# Designing a minibinder against Peptidase P60

The target is bacterial Peptidase P60.

Target sequence: MKVLPGYGPGRSPSPGRDRAMASAESVRSALYDQLDAWRGVRYRPGGLSTSGVDCSGFVYLTFRRRFGIDLPRTTRRQAGSGRYVSRRHLQPGDLVFFKTGIFTRHVGIYIESGRFLHVSTKRGVMVSNLEDSYWRKRYWKAVRIPR

Starting binder: MTLFERFLAITDPAEKKRQERRADRAGDRLMRVILAGDDEAALFRRHPDRVRRSYRIVLAVYRYMQARGLLNDDLRELMRSVLGLAERQGIPDQ

Backbone model:
């Protein structure tokens, strides 16, 4: 497991600038940096650290550390935290949601070209693709976090 | 017969799966009302019988899963939110 820069206590997010998510290119770069920092960290229900993290916990930590935005901790509340975005209009940083079982929801962060960053229950933190039959069949919706 | 007892009585796997999907949609419906915040009461009053029925469906499946040791953090969080709605809007379990 790699040491994760930006994880842990650090500087408070800068108001305004961090909320804005300056450009698609800067968001994609930040998400790939997050992947490199967290790659393979295992899934753990309720987890919020490199010892184990769940899907909404990883999204929460990523937005806080990379973008200075405080999201709700749970998947269902994250699903209500932004405006609806159609699949055709996905942009880097949009949250993508899936129905993975009875009452079970999964969340990831869209990067580009169908790719999204998330925590797999089997493989840990990784990138997957919306075109994969597993994820395509379970796709629920996407939201864009304000500002 | 309660919705819980009716759900337990289903033996056909396809019908059970269909009723699980119905409960899943009911949970999403309730969360839309809950996440409306200040508008929650107004959304409840637009379709009160639908919200009451959705509550009872989710409660029944929750009890089923609890009895079988199948609860997870997602379902516990959903049920906490749904119980809060029921208390705020005076929705009975029956």
């Amino acid at each position: 497991m790699k040491v994760l820069p930006g994880y842990g206590p650090g500087r408070s997010p800068s108001p305004g600038r961090d909320r804005a998510m300056a450009s698609a290119e800067s968001v994609r770069s930040a998400l790939y940096d997050q992947l490199d920092a967290w790659r393979g960290v295992r899934y753990r229900p309720g987890g919020l650290s490199t010892s184990g993290v769940d899907c909404s916990g990883f999204v929460y930590l990523t937005f806080r550390r990379r973008f200075g935005i405080d999201l709700p901790r749970t998947t269902r509340r994250q699903a209500g935290s932004g405006r609806y975005v159609s699949r055709r209009h996905l942009q880097p940083g949009d949250l993508v949601f899936f129905k993975t079982g009875i009452f079970t929801r999964h969340v990831g962060i869209y990067i580009e070209s169908g790719r999204f960053l998330h925590v797999s229950t089997k493989r840990g933190v990784m990138v997957s693709n919306l075109e994969d039959s597993y994820w395509r069949k379970r796709y629920w919706k996407a939201v864009r976090i304000p500002r | 017969m309660t919705l819980f007892e009716r759900f337990l009585a289903i033996t056909d796997p396809a019908e059970k799966k269909r009723q699980e999907r119905r409960a899943d949609r009911a949970g999403d419906r309730l969360m839309r009302v809950i996440l409306a915040g200040d508008d929650e009461a107004a959304l409840f009053r637009r379709h009160p019988d639908r919200v009451r029925r959705s509550y009872r469906i989710v409660l029944a499946v929750y009890r089923y899963m609890q009895a079988r040791g199948l609860l997870n953090d997602d379902l516990r969080e959903l049920m906490r939110s749904v119980l809060g709605l029921a208390e705020r809007q005076g929705i009975p379990d029956q």

Every structure and outcome below is a model's prediction, and none has been checked by experiment.

## The aspartates of helix 2

The binder's D24, in helix 2, packs on the target's I102 and F103, hydrogen-bonds to the F103 backbone and forms a salt bridge with R105. Its V61, in helix 4, also rests on F103. What does D24Y+V61I do in the first round?

The variant is far less likely to bind, by the model, which cannot place it reliably. Tyrosine cannot make the salt bridge and both new side chains are larger, but neither substitution can be singled out. The starting design remains the template, the best so far and the basis for the next round.

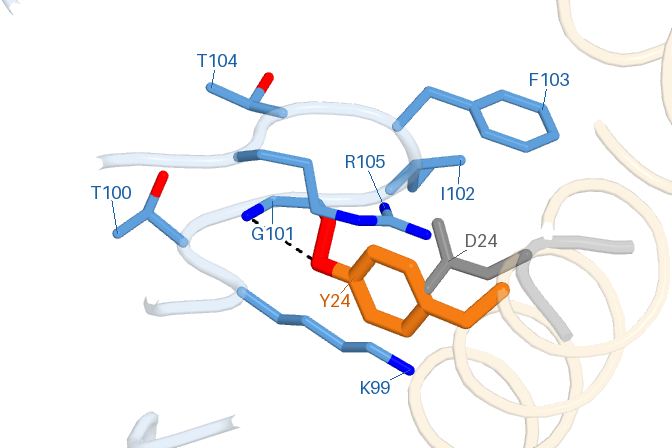
D24Y near the target's K99 to R105, with the old side chain gray, the new one orange and target residues blue. Throughout, dashed lines are the polar contacts of just the one model drawn; the discussion ignores those that don't recur across predictions.

What if D24G simply removes the side chain that meets the target's I102, F103 and R105?

This design is predicted to bind worse. G24 hydrogen-bonds to R105 through its backbone, and the binder's D28 gains a salt bridge with the target's R76. These apparently do not replace the aspartate's charge and packing.

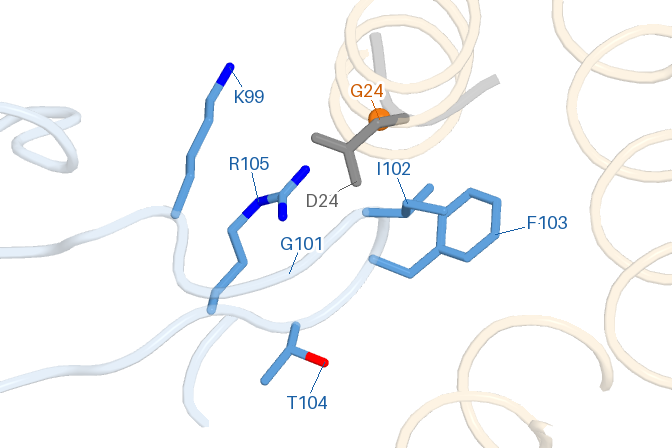
D24G with the target's K99 and G101 to R105.

One turn along, the binder's D28 forms salt bridges with the target's K99 and R105. How does D28A fare?

It underperforms badly in silico, and no dependable complex emerges. A carboxylate between two positive side chains is probably an anchor, a role alanine cannot fill.

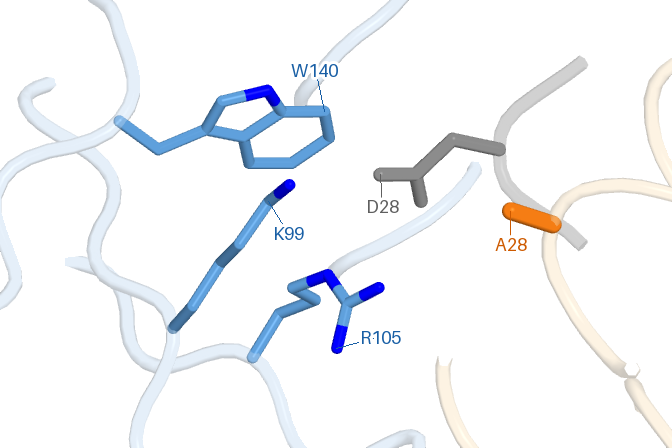
D28A with the target's K99, R105 and W140.

## Helices 4 and 5 and the loop between them

The binder's L75, in helix 5, lies against the target's F103. What follows from L75D?

The substitution is predicted to destabilize the complex severely, leaving the binder's position uncertain. A likely cause is the cost of stripping water from a charged group beside an aromatic ring.

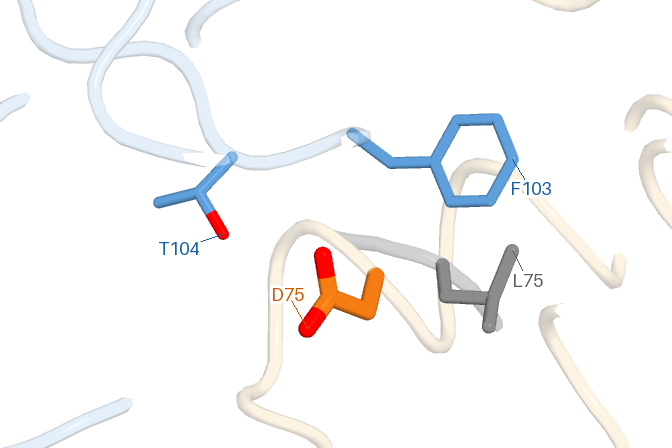
L75D with the target's F103 and T104.

Farther along helix 5, the binder's L83 has no lasting contact with the target. Does L83R make a difference?

The variant is predicted to bind better and becomes the template. R83 makes no lasting contact either, so the interface does not explain the gain.

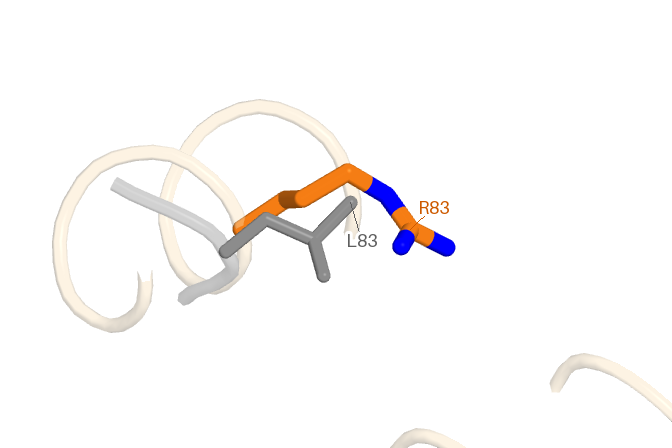
L83R, with no target residue close enough to draw.

The binder's I57, in helix 4, and L70, in the following loop, also lack persistent target contacts. What about I57L+L70E?

The pair outperforms the template in silico, and both substitutions are carried forward. Neither new residue engages the target steadily. The benefit may come through the binder's own fold, and it cannot be assigned to either change.

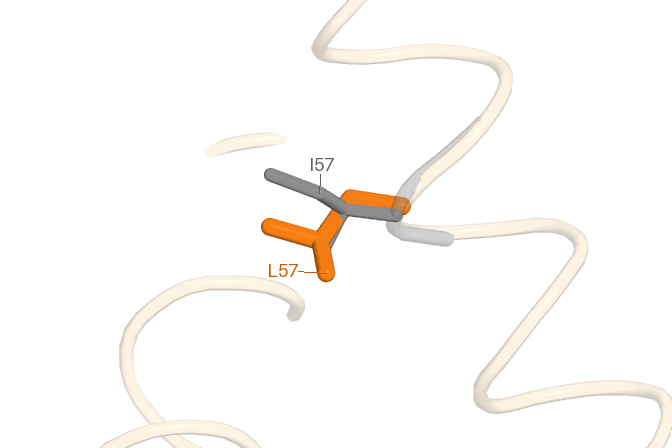
I57L, with no target residue in drawing range.

## Around the target's F103

In helix 2, the binder's A23 and D24 both touch the target's F103, and D24 still bonds to its backbone and to R105. How does the model judge A23L+D24Y?

Binding becomes much less likely, by the model, and no convincing arrangement is found. Both failures with Y24 involve a second substitution, so tyrosine is suspect but its effect is not isolated.

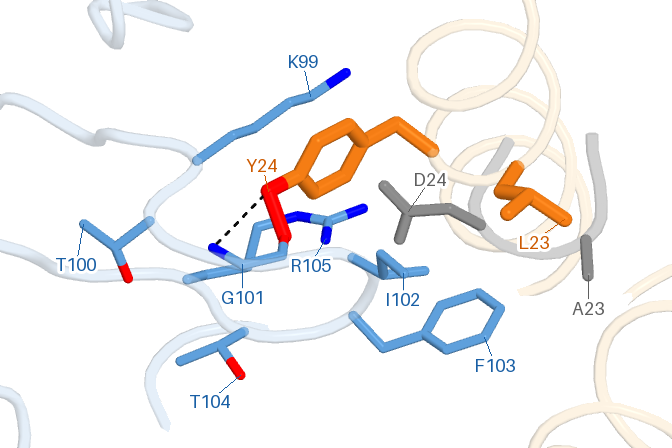
A23L+D24Y with the target's K99 to R105.

What happens when only the binder's A23, beside the target's F103, changes through A23P?

The design is predicted to bind far worse, with no trustworthy placement. Proline lacks the backbone NH that a helix needs, and it may distort the segment carrying D24 and D28.

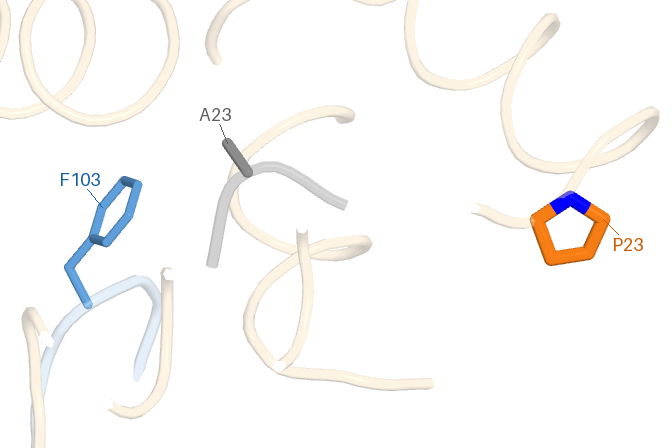
A23P, laid onto the template's pose, with the target's F103.

The binder's L75 still contacts the target's F103. Does L75D behave differently now that the template carries three substitutions?

Again it underperforms heavily in silico, without a reliable pose. The changes elsewhere evidently do not make a charge here acceptable.

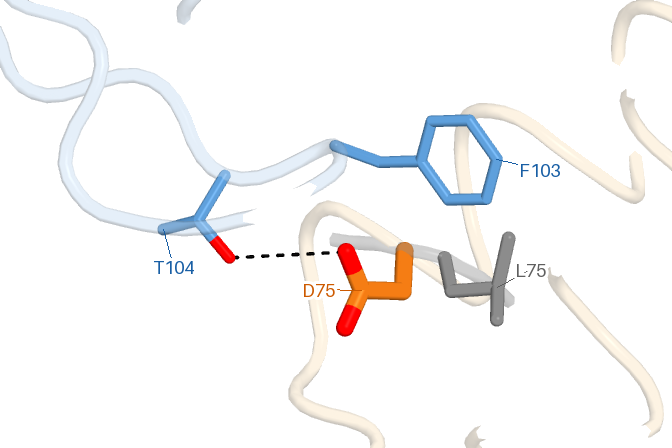
L75D with the target's F103 and T104.

Leucine resembles aspartate in shape but is nonpolar. What does D24L do where the binder's D24 meets the target's F103 and R105?

It is predicted to destabilize the complex greatly, and the model settles on no clear pose. This single substitution suggests that shape is not enough: the position needs its polar bonds.

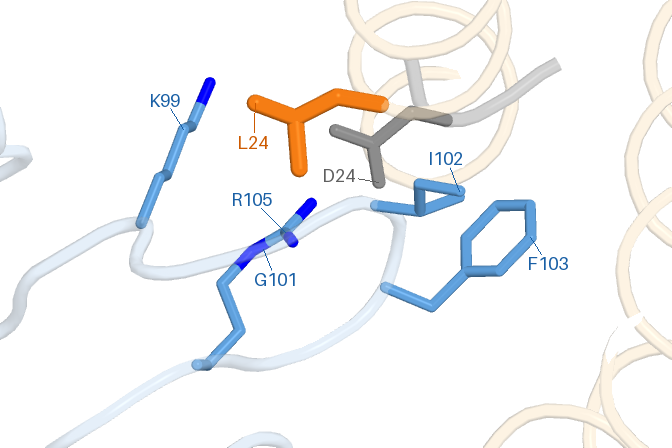
D24L with the target's K99, G101 to F103 and R105.

In helix 5, the binder's D74 hydrogen-bonds through its own backbone to the target's R76, and also bonds to the backbone of R105. What comes of D74T?

The variant is much less likely to bind, by the model, and its placement is unresolved. Threonine is uncharged and branches close to the backbone, so it may neither reproduce these bonds nor suit the arginine-rich surroundings.

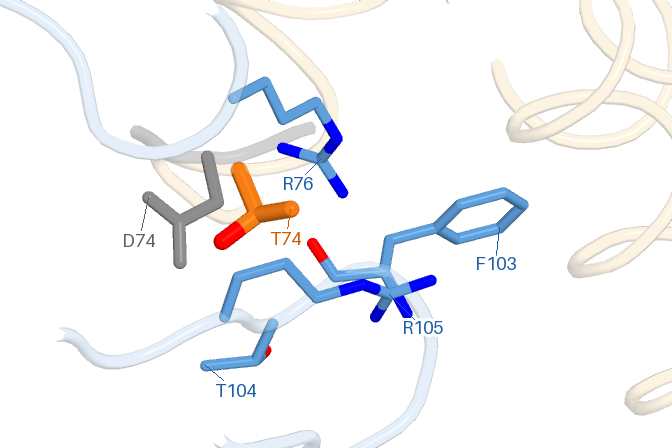
D74T, laid onto the template's pose, with the target's R76 and F103 to R105.

How does L75S compare, replacing the binder's leucine against the target's F103 with a small, neutral, polar residue?

It is predicted to stabilize the complex and joins the template. S75 still touches F103, and the binder's V58 now reaches the ring too. The binder's D24 stops packing on F103, and its S81 loses a hydrogen bond to the target's R77. A smaller neighbor may let the ring settle toward helix 4, which suggests that aspartate's problem here is charge rather than lost bulk.

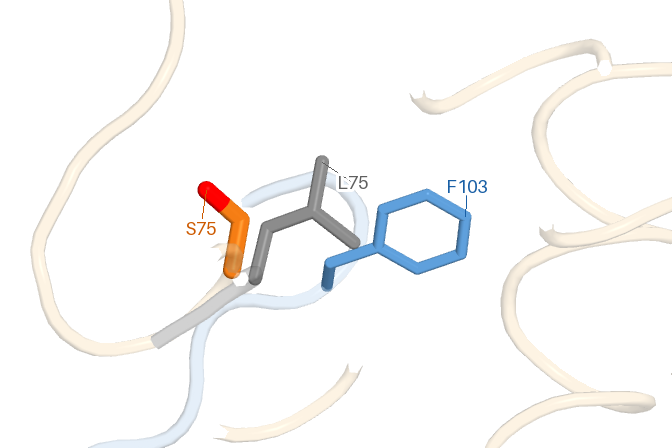
L75S with the target's F103.

The binder's D24 now packs on the target's I102 while keeping its bonds to F103 and R105. Its M65, in helix 4, covers I102 and F103. What is the effect of D24W+M65I?

This pair is predicted to bind far worse and yields no credible pose. Losing the aspartate could suffice, as it has been costly every time, so little can be concluded about M65I.

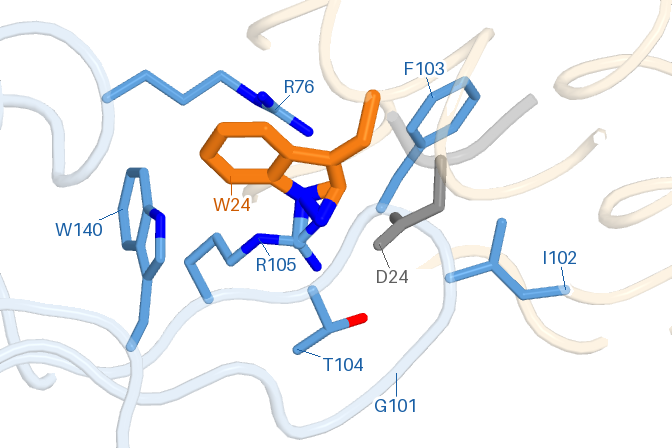
D24W with the target's R76, G101 to R105 and W140.

## The target's basic patch and the edges of the site

The binder's D28 pairs with the target's K99 and R105, and now also leans on W140. What does D28E, with the same charge and one more methylene, bring?

It underperforms by a wide margin in silico. E28 keeps both salt bridges but not the W140 contact. The binder's L35 also leaves the target's R77, and its D74 loses the backbone bond to R76. The extra length may shift the whole binder, so reach seems to matter as well as charge.

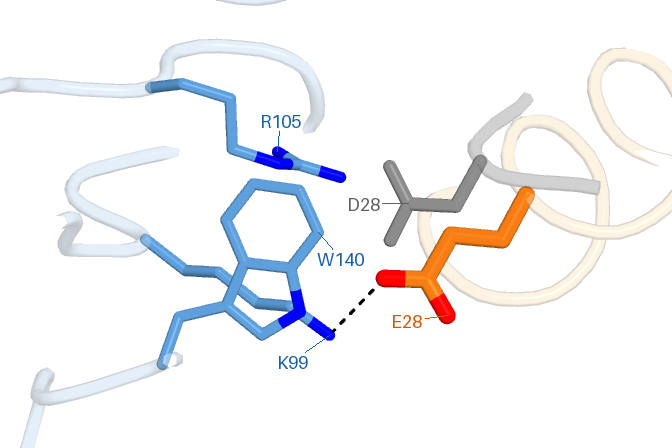
D28E with the target's K99, R105 and W140.

The binder's I34, in helix 2, only grazes the target's R77, while its L78, in helix 5, sits against R76 and F103. Where does I34T+L78M lead?

The design is less likely to bind, by the model. T34 has no stable target contact, and M78 keeps both of leucine's partners. The binder's D24 gains a salt bridge with the target's K99 but loses its packing on I102. Either substitution could be responsible.

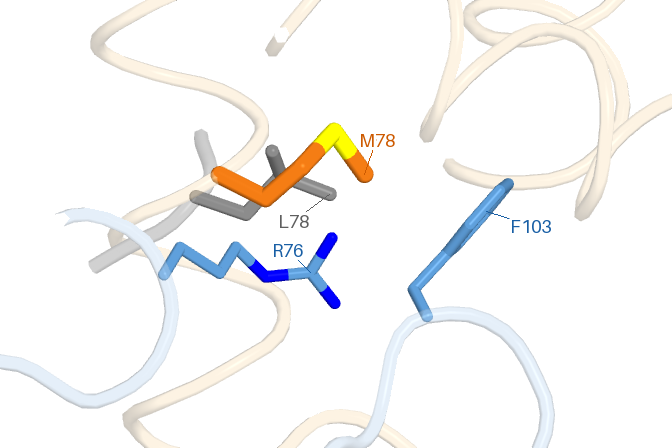
L78M with the target's R76 and F103.

The binder's K17, earlier in helix 2, makes no regular contact with the target. Does K17R matter?

It is predicted to bind about equally well, and the template keeps its lysine. R17 makes no regular contact either, as suits an exchange of like charges outside the interface.

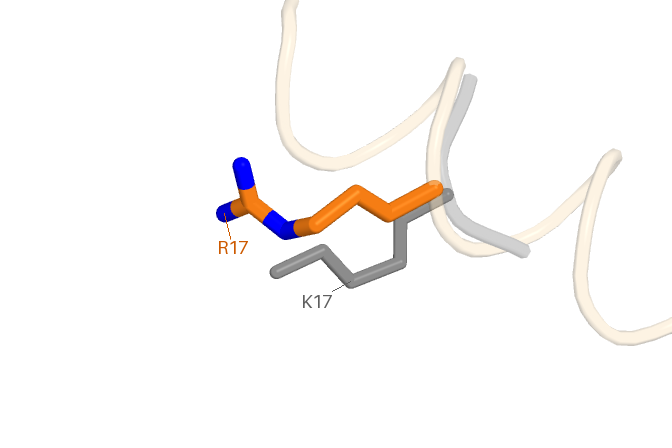
K17R, with no target residue near enough to show.

The binder's M31, in helix 2, packs along the target's R76. How does the similarly nonpolar M31L do?

It is predicted to destabilize the complex. L31 still touches R76, so the contacts give no clear reason. Methionine's flexible, unbranched chain may simply fit the arginine more closely.

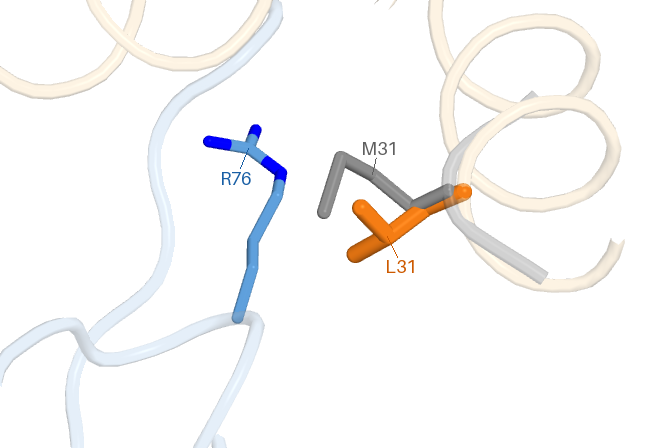
M31L with the target's R76.

The binder's A23 rests on the target's F103, and its D73, in helix 5, just brushes P45 and G46. What does A23V+D73K produce?

The variant is predicted to bind much worse. V23 stays on F103, and K73 packs on the target's P45 and forms a salt bridge with its D54. Meanwhile the binder's D24 loses I102, and its D74 loses the backbone bond to R76. The new contacts at the rim seem not to offset these central losses, though the blame cannot be divided between the substitutions.

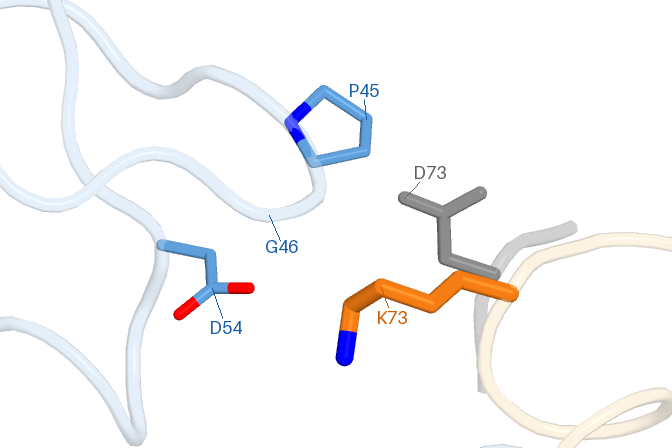
D73K with the target's P45, G46 and D54.

## What the target asks of a binder

The best design carries I57L+L70E+L75S+L83R. It is predicted to bind far better than the starting design, and its interface is modelled with confidence.

Final binder: MTLFERFLAITDPAEKKRQERRADRAGDRLMRVILAGDDEAALFRRHPDRVRRSYRLVLAVYRYMQARGELNDDSRELMRSVRGLAERQGIPDQ

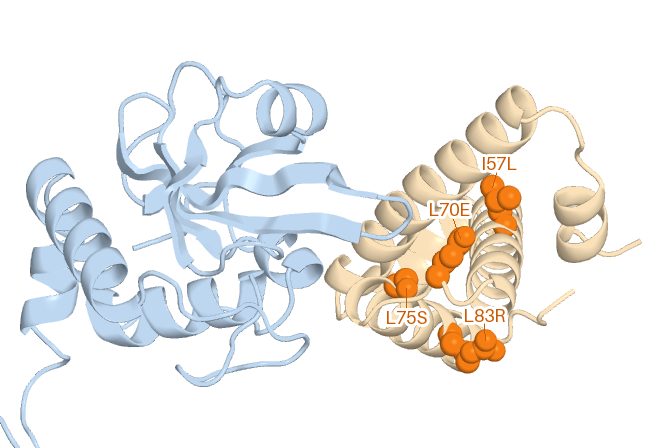
The final complex, with the target pale blue, the binder pale orange and the side chains that differ from the start as orange spheres.

The predictions favor three binder aspartates facing the target's positive residues. D24 pairs with R105 and bonds to the F103 backbone, and D28 bridges K99 and R105 beside W140. D74 bonds to the R105 backbone and, in the final model, forms a salt bridge with R76.

Around the target's F103, they favor a mostly nonpolar pocket of the binder's A23, V58, V61, M65 and L78, completed by a small, neutral serine at 75. Methionine is preferred to leucine at binder position 31, against the target's R76. Changes away from the interface can also help, for reasons the contacts do not reveal.

The model disfavors replacing any of the three aspartates, even with glutamate at 28, as well as proline at 23 and a negative charge at 75.